The target was an SCP2 domain-containing protein from Oceanobacillus.

Target sequence: MGEIEKLVEELENQLKINPEIVNEIESVVKVSLKDTKEEYILFLKGKNPYVTQEKINNVDCLIQIDTKDFIKLANNKLNTTMAYMTGKLKVKGNIAIALKLQEILQKYNAY

Starting nanobody, numbered sequentially along the chain: DVQLQASGGGSVQAGGSLRLSCVASQNISNINDLGWYRQVPGSQRERVALILVDLTNYAGSVEGRFTISRDNAKNSIYLQMNNLKPEDSAVYYCRAADWDDYWGQGTQVTVSS

Structure prediction before any mutation:
Amino acid sequence: MGEIEKLVEELENQLKINPEIVNEIESVVKVSLKDTKEEYILFLKGKNPYVTQEKINNVDCLIQIDTKDFIKLANNKLNTTMAYMTGKLKVKGNIAIALKLQEILQKYNAY
Amino acid sequence: DVQLQASGGGSVQAGGSLRLSCVASQNISNINDLGWYRQVPGSQRERVALILVDLTNYAGSVEGRFTISRDNAKNSIYLQMNNLKPEDSAVYYCRAADWDDYWGQGTQVTVSS
Repeated sequence: MGEIEKLVEELENQLKINPEIVNEIESVVKVSLKDTKEEYILFLKGKNPYVTQEKINNVDCLIQIDTKDFIKLANNKLNTTMAYMTGKLKVKGNIAIALKLQEILQKYNAY
Repeated sequence: DVQLQASGGGSVQAGGSLRLSCVASQNISNINDLGWYRQVPGSQRERVALILVDLTNYAGSVEGRFTISRDNAKNSIYLQMNNLKPEDSAVYYCRAADWDDYWGQGTQVTVSS
């Protein structure tokens, strides 16, 4: 199991345990991993939040980032403002959602 | 769809100040990615100042001298530039972004020795 699959599995488990934390974001986030070309949909709203790799066209925020940097972001080891300024992190849609996602991942302590 | 109109450029001697303004054609209070960029002929456009939600960030070359701000009631973004240097001479562009990038037309800043 690779690092990204382990992160996703942990996030899915935490979403089952504490689904109410998504009330702070109530958004659908697409994460596009530039290095692998994999895409993950984080459906972070409603009573049953989940993660999927199925294609969904209507998302509130698109994050484009390399796998290693997404792992750092999930572990609170990425300065989000600096990553955006340097191009390590590209965001489409509402950037406030991307910042809120980092807060949620920190609360879950995903690693 | 959103049109940005930049103004406030001009000529000033080194050590002087200028305030750039950028007025949007529509309400931008819900846009959380706002910035000022600059470009000299023959170079790539560089980010000078950024507002992300309530956070600000500056290029190292202007930190402590430039201040970005917004006024949602006036649909405006500002760049206060103090202690200007000849190397600050450039065309300055404002930017607002959500799913699309909206750019101002630019305003020339010229700083003489």

All structures and binding outcomes here were predicted by computation, and none was measured.

## Candidate 1: N32L + W99Q

Each candidate was compared with the baseline, the best design so far, initially the starting nanobody. Binder N32, in CDR1, hydrogen-bonded to target N94, while W99, in CDR3, lay against target V59, D60, C61, L62, K92 and G93.

The candidate was predicted to bind far worse and was dropped. It had no reliable bound structure. Leucine cannot replace asparagine's side-chain hydrogen bond, and glutamine lacks tryptophan's broad face, so either substitution could have been responsible.

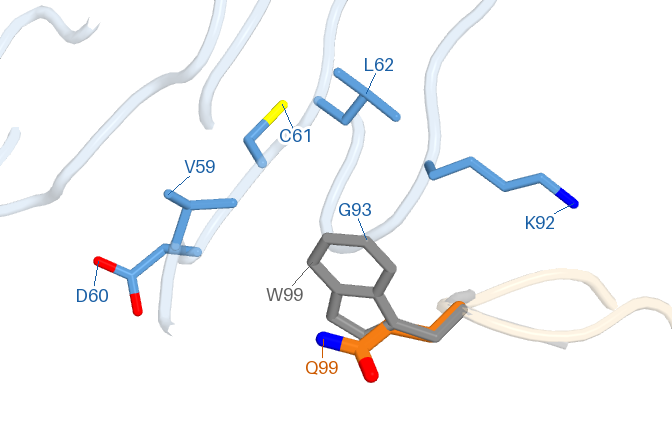
W99Q overlaid on the earlier pose near target L62, K92 and G93, with the old side chain gray, the new one orange and target residues blue. Dashes in these pictures mark polar contacts in a single prediction; the discussion ignores those that don't recur across predictions.

## Candidate 2: L52V

Binder L52, in CDR2, rested against target T81, Y84 and I95, all helical residues.

The modelled interaction got weaker, and the baseline stood. The variant's placement was uncertain. Valine is hydrophobic but shorter than leucine, so in this arrangement it probably could not span the same patch.

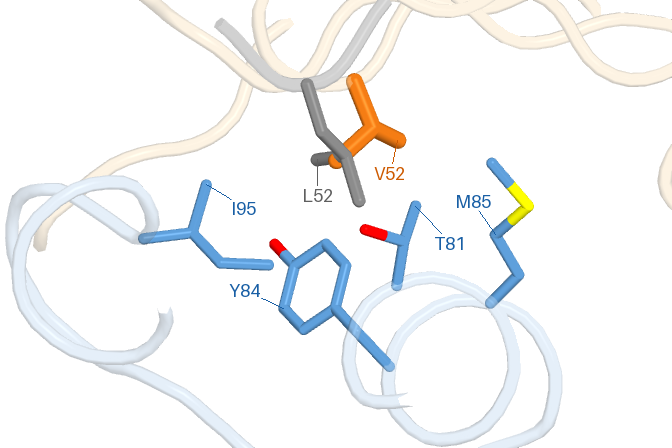
L52V beside target T81, Y84, M85 and I95.

## Candidate 3: L55E + W99F

Binder L55, in CDR2, only grazed target T81, whereas W99 covered the patch around target L62 and K92.

Predicted binding was much worse, with no dependable pose, and neither substitution was kept. Phenylalanine's smaller ring may have covered too little of the patch, although the new negative charge at 55 could also have mattered.

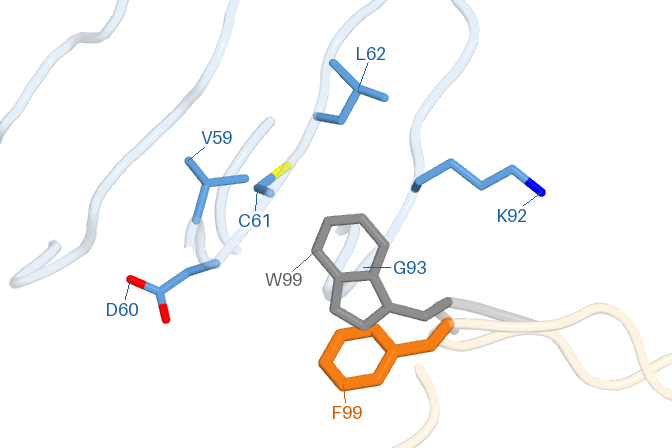
W99F overlaid on the earlier pose near target L62, K92 and G93.

## Candidate 4: N32L + L55R + D98N + W99Y

This candidate changed the binder's partners for target N94 (N32) and the L62 patch (W99), along with peripheral L55. It also replaced CDR3 residue D98, whose backbone hydrogen-bonded to that of target G93.

The modelled interaction got far weaker, leaving the baseline unchanged and the pose unresolved. Asparagine could in principle preserve a backbone bond, so the changes at 32 and 99 were likelier suspects.

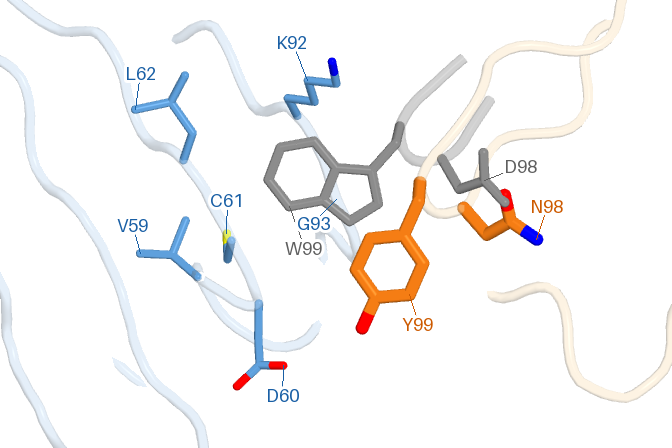
W99Y and D98N near target L62, K92 and G93.

## Candidate 5: L50I + W99L

Binder L50, in CDR2, contacted target Y84 and M85, and W99 occupied the separate patch around target L62.

This pair was predicted to bind much worse and was set aside. No trustworthy complex emerged. Both replacements were hydrophobic, which suggests that shape mattered too: isoleucine branches closer to the backbone, and leucine offers no flat ring.

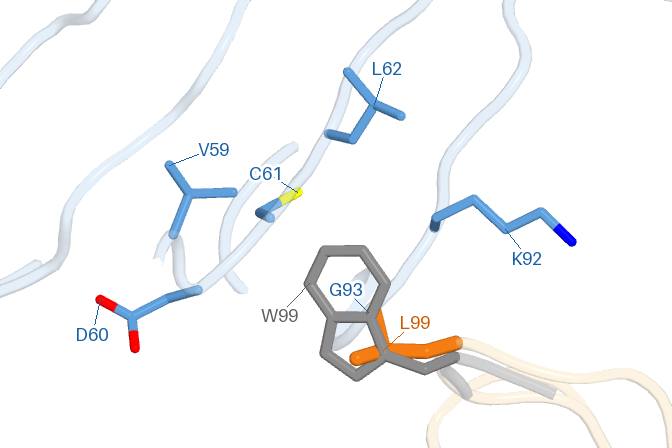
W99L overlaid on the earlier pose near target L62, K92 and G93.

## Candidate 6: L50N + L52G

These two binder leucines together covered target T81, Y84, M85 and I95.

A far weaker modelled interaction left the baseline in place. The nanobody could not be positioned with confidence. A polar amide at 50 and no side chain at 52 probably removed much of the cover for this largely nonpolar surface.

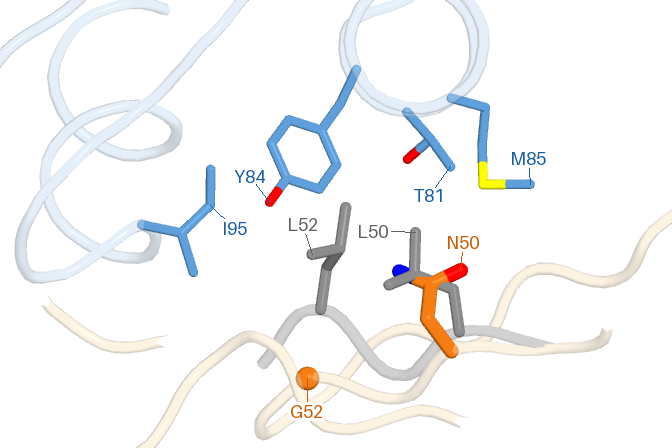
L52G and L50N overlaid on the earlier pose near target T81, Y84, M85 and I95.

## Candidate 7: L50P + N57Y

Binder L50 touched target Y84 and M85, and N57, also in CDR2, touched target T81 and M85.

The candidate was expected to bind far worse and was discarded, its binding mode undetermined. Proline restricts the backbone and lacks an amide hydrogen, so it may have distorted CDR2. Tyrosine's own effect could not be separated.

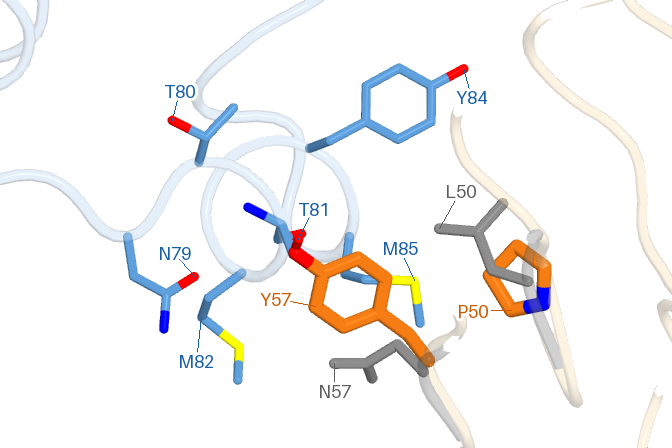
N57Y and L50P overlaid on the earlier pose near target T81, Y84 and M85.

## Candidate 8: N32L + V53G + L55S + W99S

Binder V53, in CDR2, leaned on target A96 and L99. The other positions supplied the bond to target N94 (N32), a faint touch on target T81 (L55) and the cover over target L62 and K92 (W99).

The modelled interaction became much weaker, so nothing was carried forward. No credible pose was found, plausibly because glycine and serine stripped nonpolar bulk from separate patches at once.

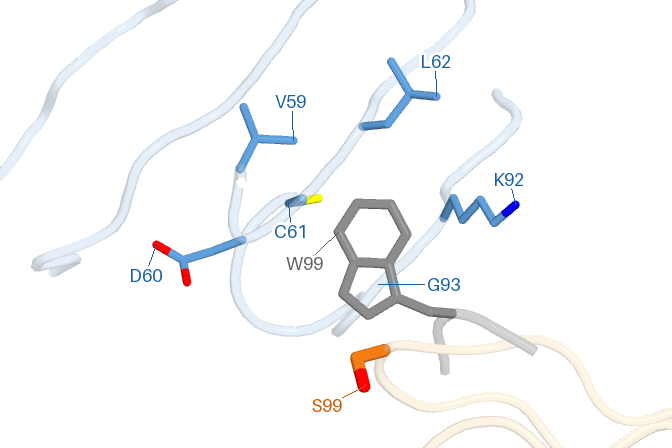
W99S near target L62, K92 and G93.

## Candidate 9: V53A + L55I + R95G + D98T

Binder V53 contacted target A96 and L99, and D98 made the backbone bond to target G93. Binder L55 and CDR3 residue R95 merely brushed target T81 and Y84, respectively.

Binding was predicted to be far worse, and the baseline held. With no settled pose, the cause was unclear. Alanine offered less packing surface, while the substitutions at 95 and 98 may have reshaped CDR3.

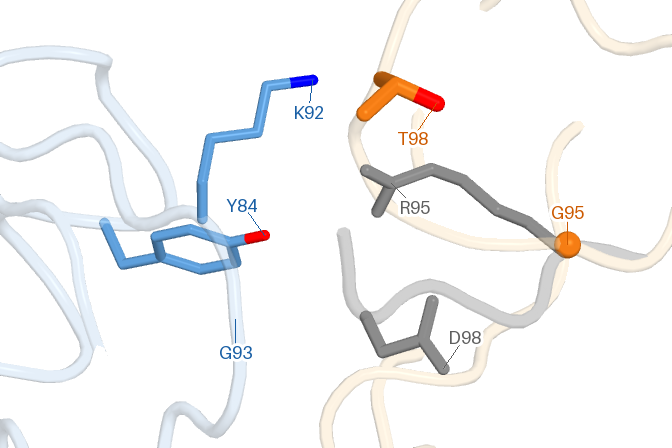
D98T and R95G overlaid on the earlier pose near target Y84, K92 and G93.

## Candidate 10: V53S + R95K

Binder V53 sat against target A96 and L99, while R95 hardly reached target Y84.

The pair was predicted to bind worse and was not kept. Its docking was uncertain. Lysine preserved the positive charge, so the likelier cost was placing a small, polar serine against nonpolar partners.

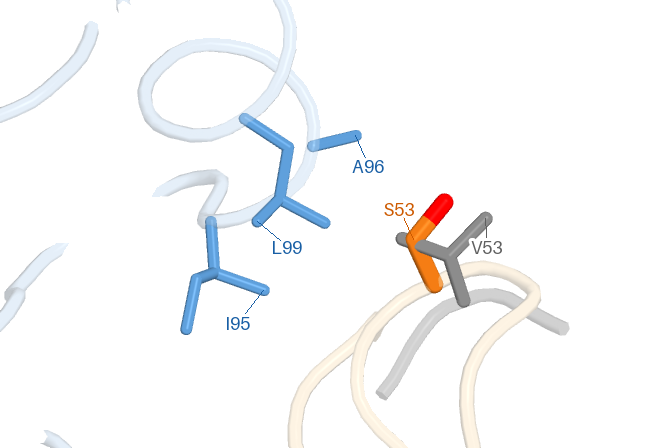
V53S beside target I95, A96 and L99.

## Candidate 11: L50M + N57F

Binder L50 and N57 both touched target M85, with L50 also reaching target Y84 and N57 target T81.

The modelled interaction got stronger, and this became the baseline. M50 contacted target M85 but no longer Y84, and F57 retained both of asparagine's partners. An aromatic ring and a flexible methionine plausibly enclosed M85 better, though neither substitution was tested alone.

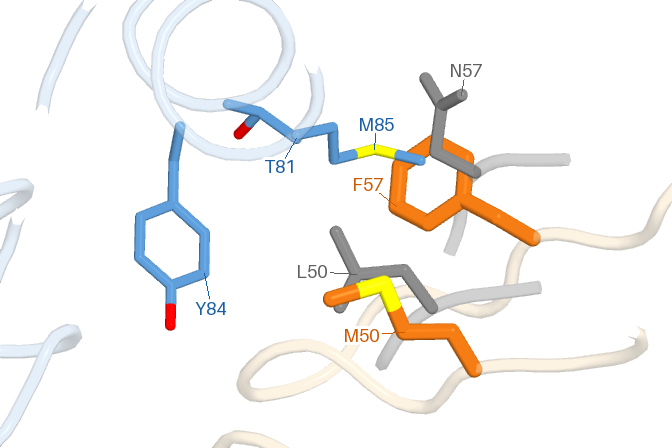
N57F and L50M beside target T81, Y84 and M85.

## Candidate 12: L52G + V53G + F57Y + D98T

Binder L52, V53 and F57 together covered target T81, Y84, M85, I95, A96 and L99, and D98 bonded to the backbone of target G93.

Predicted binding fell far below the baseline, which was retained. The complex had no well-defined arrangement. Adjacent glycines probably removed packing and loosened CDR2, so the result said little about tyrosine at 57.

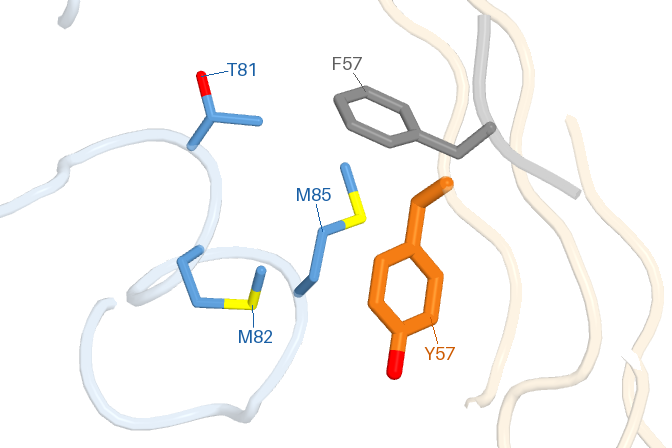
F57Y beside target T81, M82 and M85.

## Candidate 13: N32Y + D33L + L52V + L55K

In the binder's CDR1, N32 hydrogen-bonded to target N94, and D33 both bonded to and rested on target Y84. L52 contacted target T81, Y84 and I95, while L55 skimmed T81.

This candidate was predicted to bind better and became the baseline. The pose shifted. Y32 lay against target Y84, V91 and I95 and hydrogen-bonded to V91's backbone. L33 met target M85, V52 kept only T81, and K55 stayed peripheral.

Elsewhere, binder V53 gained target Y84 but lost A96, and W99 gained target Q64 and K90. Binder M50 left target M85, and D98 lost its backbone bond. Y32 may have taken over the surface that L52 had covered, which would explain why valine was tolerated here but not in candidate 2. No single substitution could be credited.

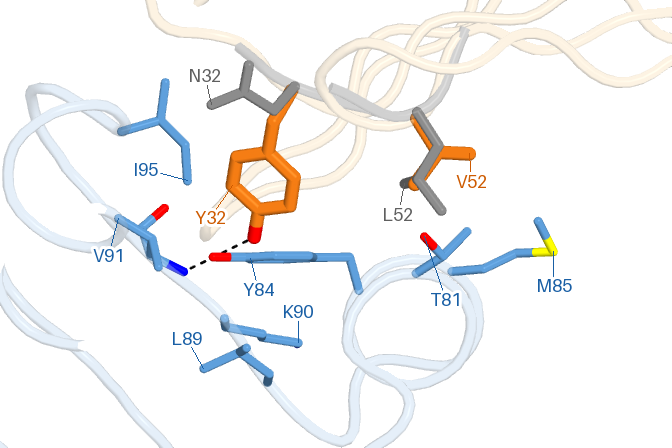
N32Y and L52V near target T81, Y84, V91 and I95, with the old binder overlaid on the new pose.

## Candidate 14: Y32F + D98T + D100L + Y102W

Binder Y32 packed around target Y84 and bonded to the backbone of target V91. In CDR3, D98 grazed target K90, V91 and K92, D100 formed a salt bridge with K92, and Y102 had no consistent partner.

The modelled interaction weakened sharply, and the set was rejected. No reliable pose remained. Phenylalanine lacks tyrosine's hydroxyl and leucine cannot form a salt bridge, so lost polar contacts were a plausible cause.

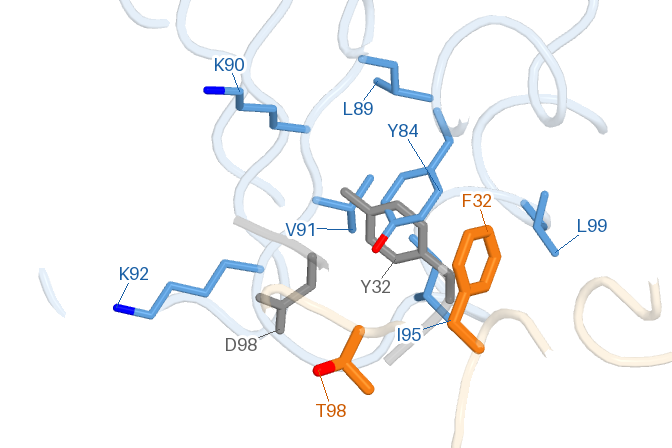
Y32F and D98T near target Y84, V91, K92 and I95.

## Candidate 15: N30G + F57A

Binder N30, in CDR1, touched the target loop at G93 and N94, and F57 covered target T81 and M85.

The candidate was predicted to bind worse, so the baseline stayed. G30 made no lasting contact and A57 scarcely reached target M85, although binder framework residue R47 now packed there. Losing the ring may have uncovered nonpolar surface, but the glycine could also have contributed.

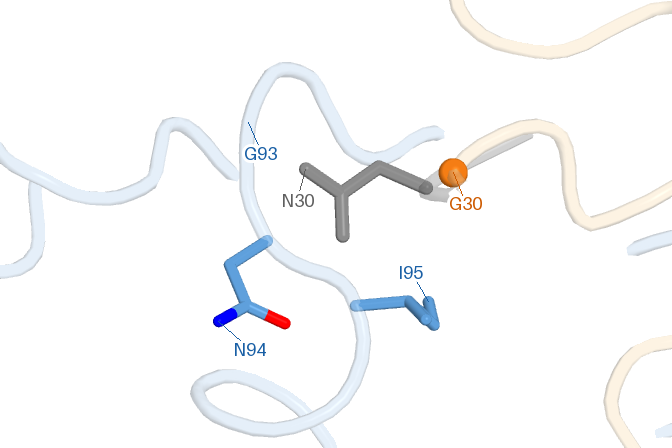
N30G beside target G93, N94 and I95.

## Candidate 16: N30F

Binder N30, which lay against target G93 and N94, was replaced on its own.

Predicted binding was essentially unchanged, and N30 was retained. F30 touched only target N94, while binder R47 and V52 picked up target M85. This small, polar stretch of loop apparently offered a large ring little to bury.

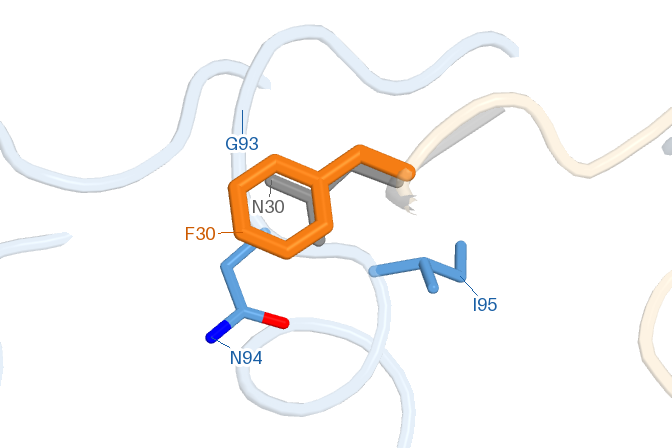
N30F beside target G93, N94 and I95.

## Candidate 17: D98G

Binder D98 had only glancing contact with target K90, V91 and K92.

The modelled interaction got stronger, making this the new baseline. G98 just brushed target K90, and binder L33 gained contact with target Y84. These small changes did not fully explain the result. Glycine may have let CDR3 settle more comfortably, or removed a charge that lacked a good partner.

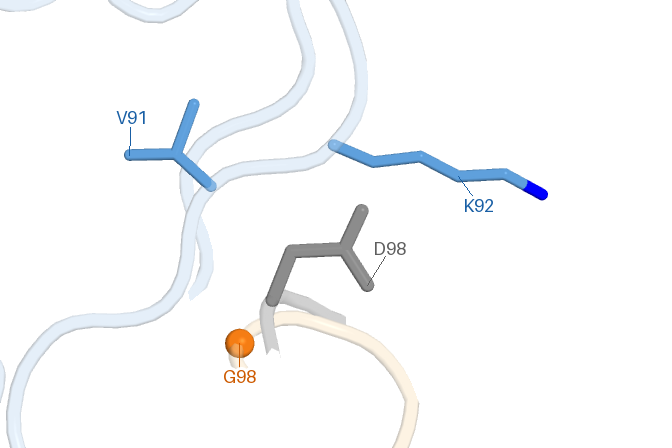
D98G beside target V91 and K92.

## Candidate 18: N30I + L33Q + K55R + G98R

Binder N30 touched target G93, and L33 contacted target Y84 and M85. Binder K55 and G98 grazed target T81 and K90, respectively.

The candidate was predicted to bind far worse and was dropped. In a shifted pose, Q33 hydrogen-bonded to target Y84 and the V91 backbone and packed against Y84 and I95. R55 reached target L99, R98 made a backbone bond with target G93, and I30 brushed target I95. Binder I31 and R47 also gained contacts.

However, binder Y32 lost target Y84 and V91, including its hydrogen bond. Glutamine may have displaced it, and the new contacts apparently did not compensate.

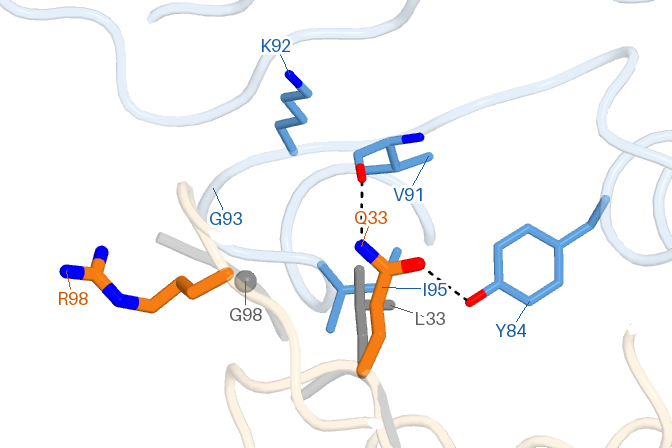
L33Q and G98R near target Y84, V91, G93 and I95, with the old binder overlaid on the new pose.

## The final design

Candidate 17 was the best overall, carrying N32Y + D33L + L50M + L52V + L55K + N57F + D98G. It was predicted to bind far better than the starting nanobody, with a confidently modelled interface.

Final sequence: DVQLQASGGGSVQAGGSLRLSCVASQNISNIYLLGWYRQVPGSQRERVAMIVVDKTFYAGSVEGRFTISRDNAKNSIYLQMNNLKPEDSAVYYCRAAGWDDYWGQGTQVTVSS

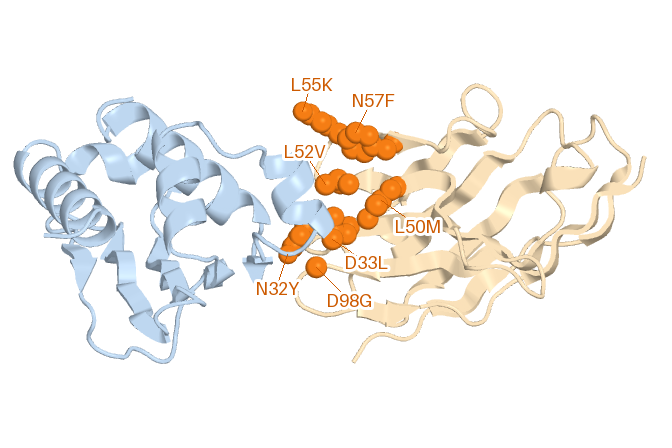
The final complex, with the target pale blue, the binder pale orange and side chains that differ from the start as orange spheres.

## What this target wants from a binder

The predictions favored nonpolar cover over the target's helical residues. Binder L33, M50 and F57 surrounded target M85, V52 and F57 met target T81, and V53 reached target Y84 and L99. Tyrosine suited binder position 32, combining packing against target Y84, V91 and I95 with a hydrogen bond to V91's backbone.

On the target's strands, the predictions favored tryptophan at binder position 99, spanning target L62, Q64, K90, V91 and K92. Every candidate replacing it was predicted to bind far worse, although each carried other substitutions too. Glycine was preferred to aspartate next door at 98, while a ring at 30 brought no predicted gain.

The predictions argued against small or polar residues at binder positions 50, 52, 53 and 57, and against extra hydrogen bonds gained at the expense of Y32, though that evidence came from combined substitutions. Context mattered as well: valine at 52 weakened the modelled interaction alone, yet was accommodated in the shifted pose that included Y32 and L33.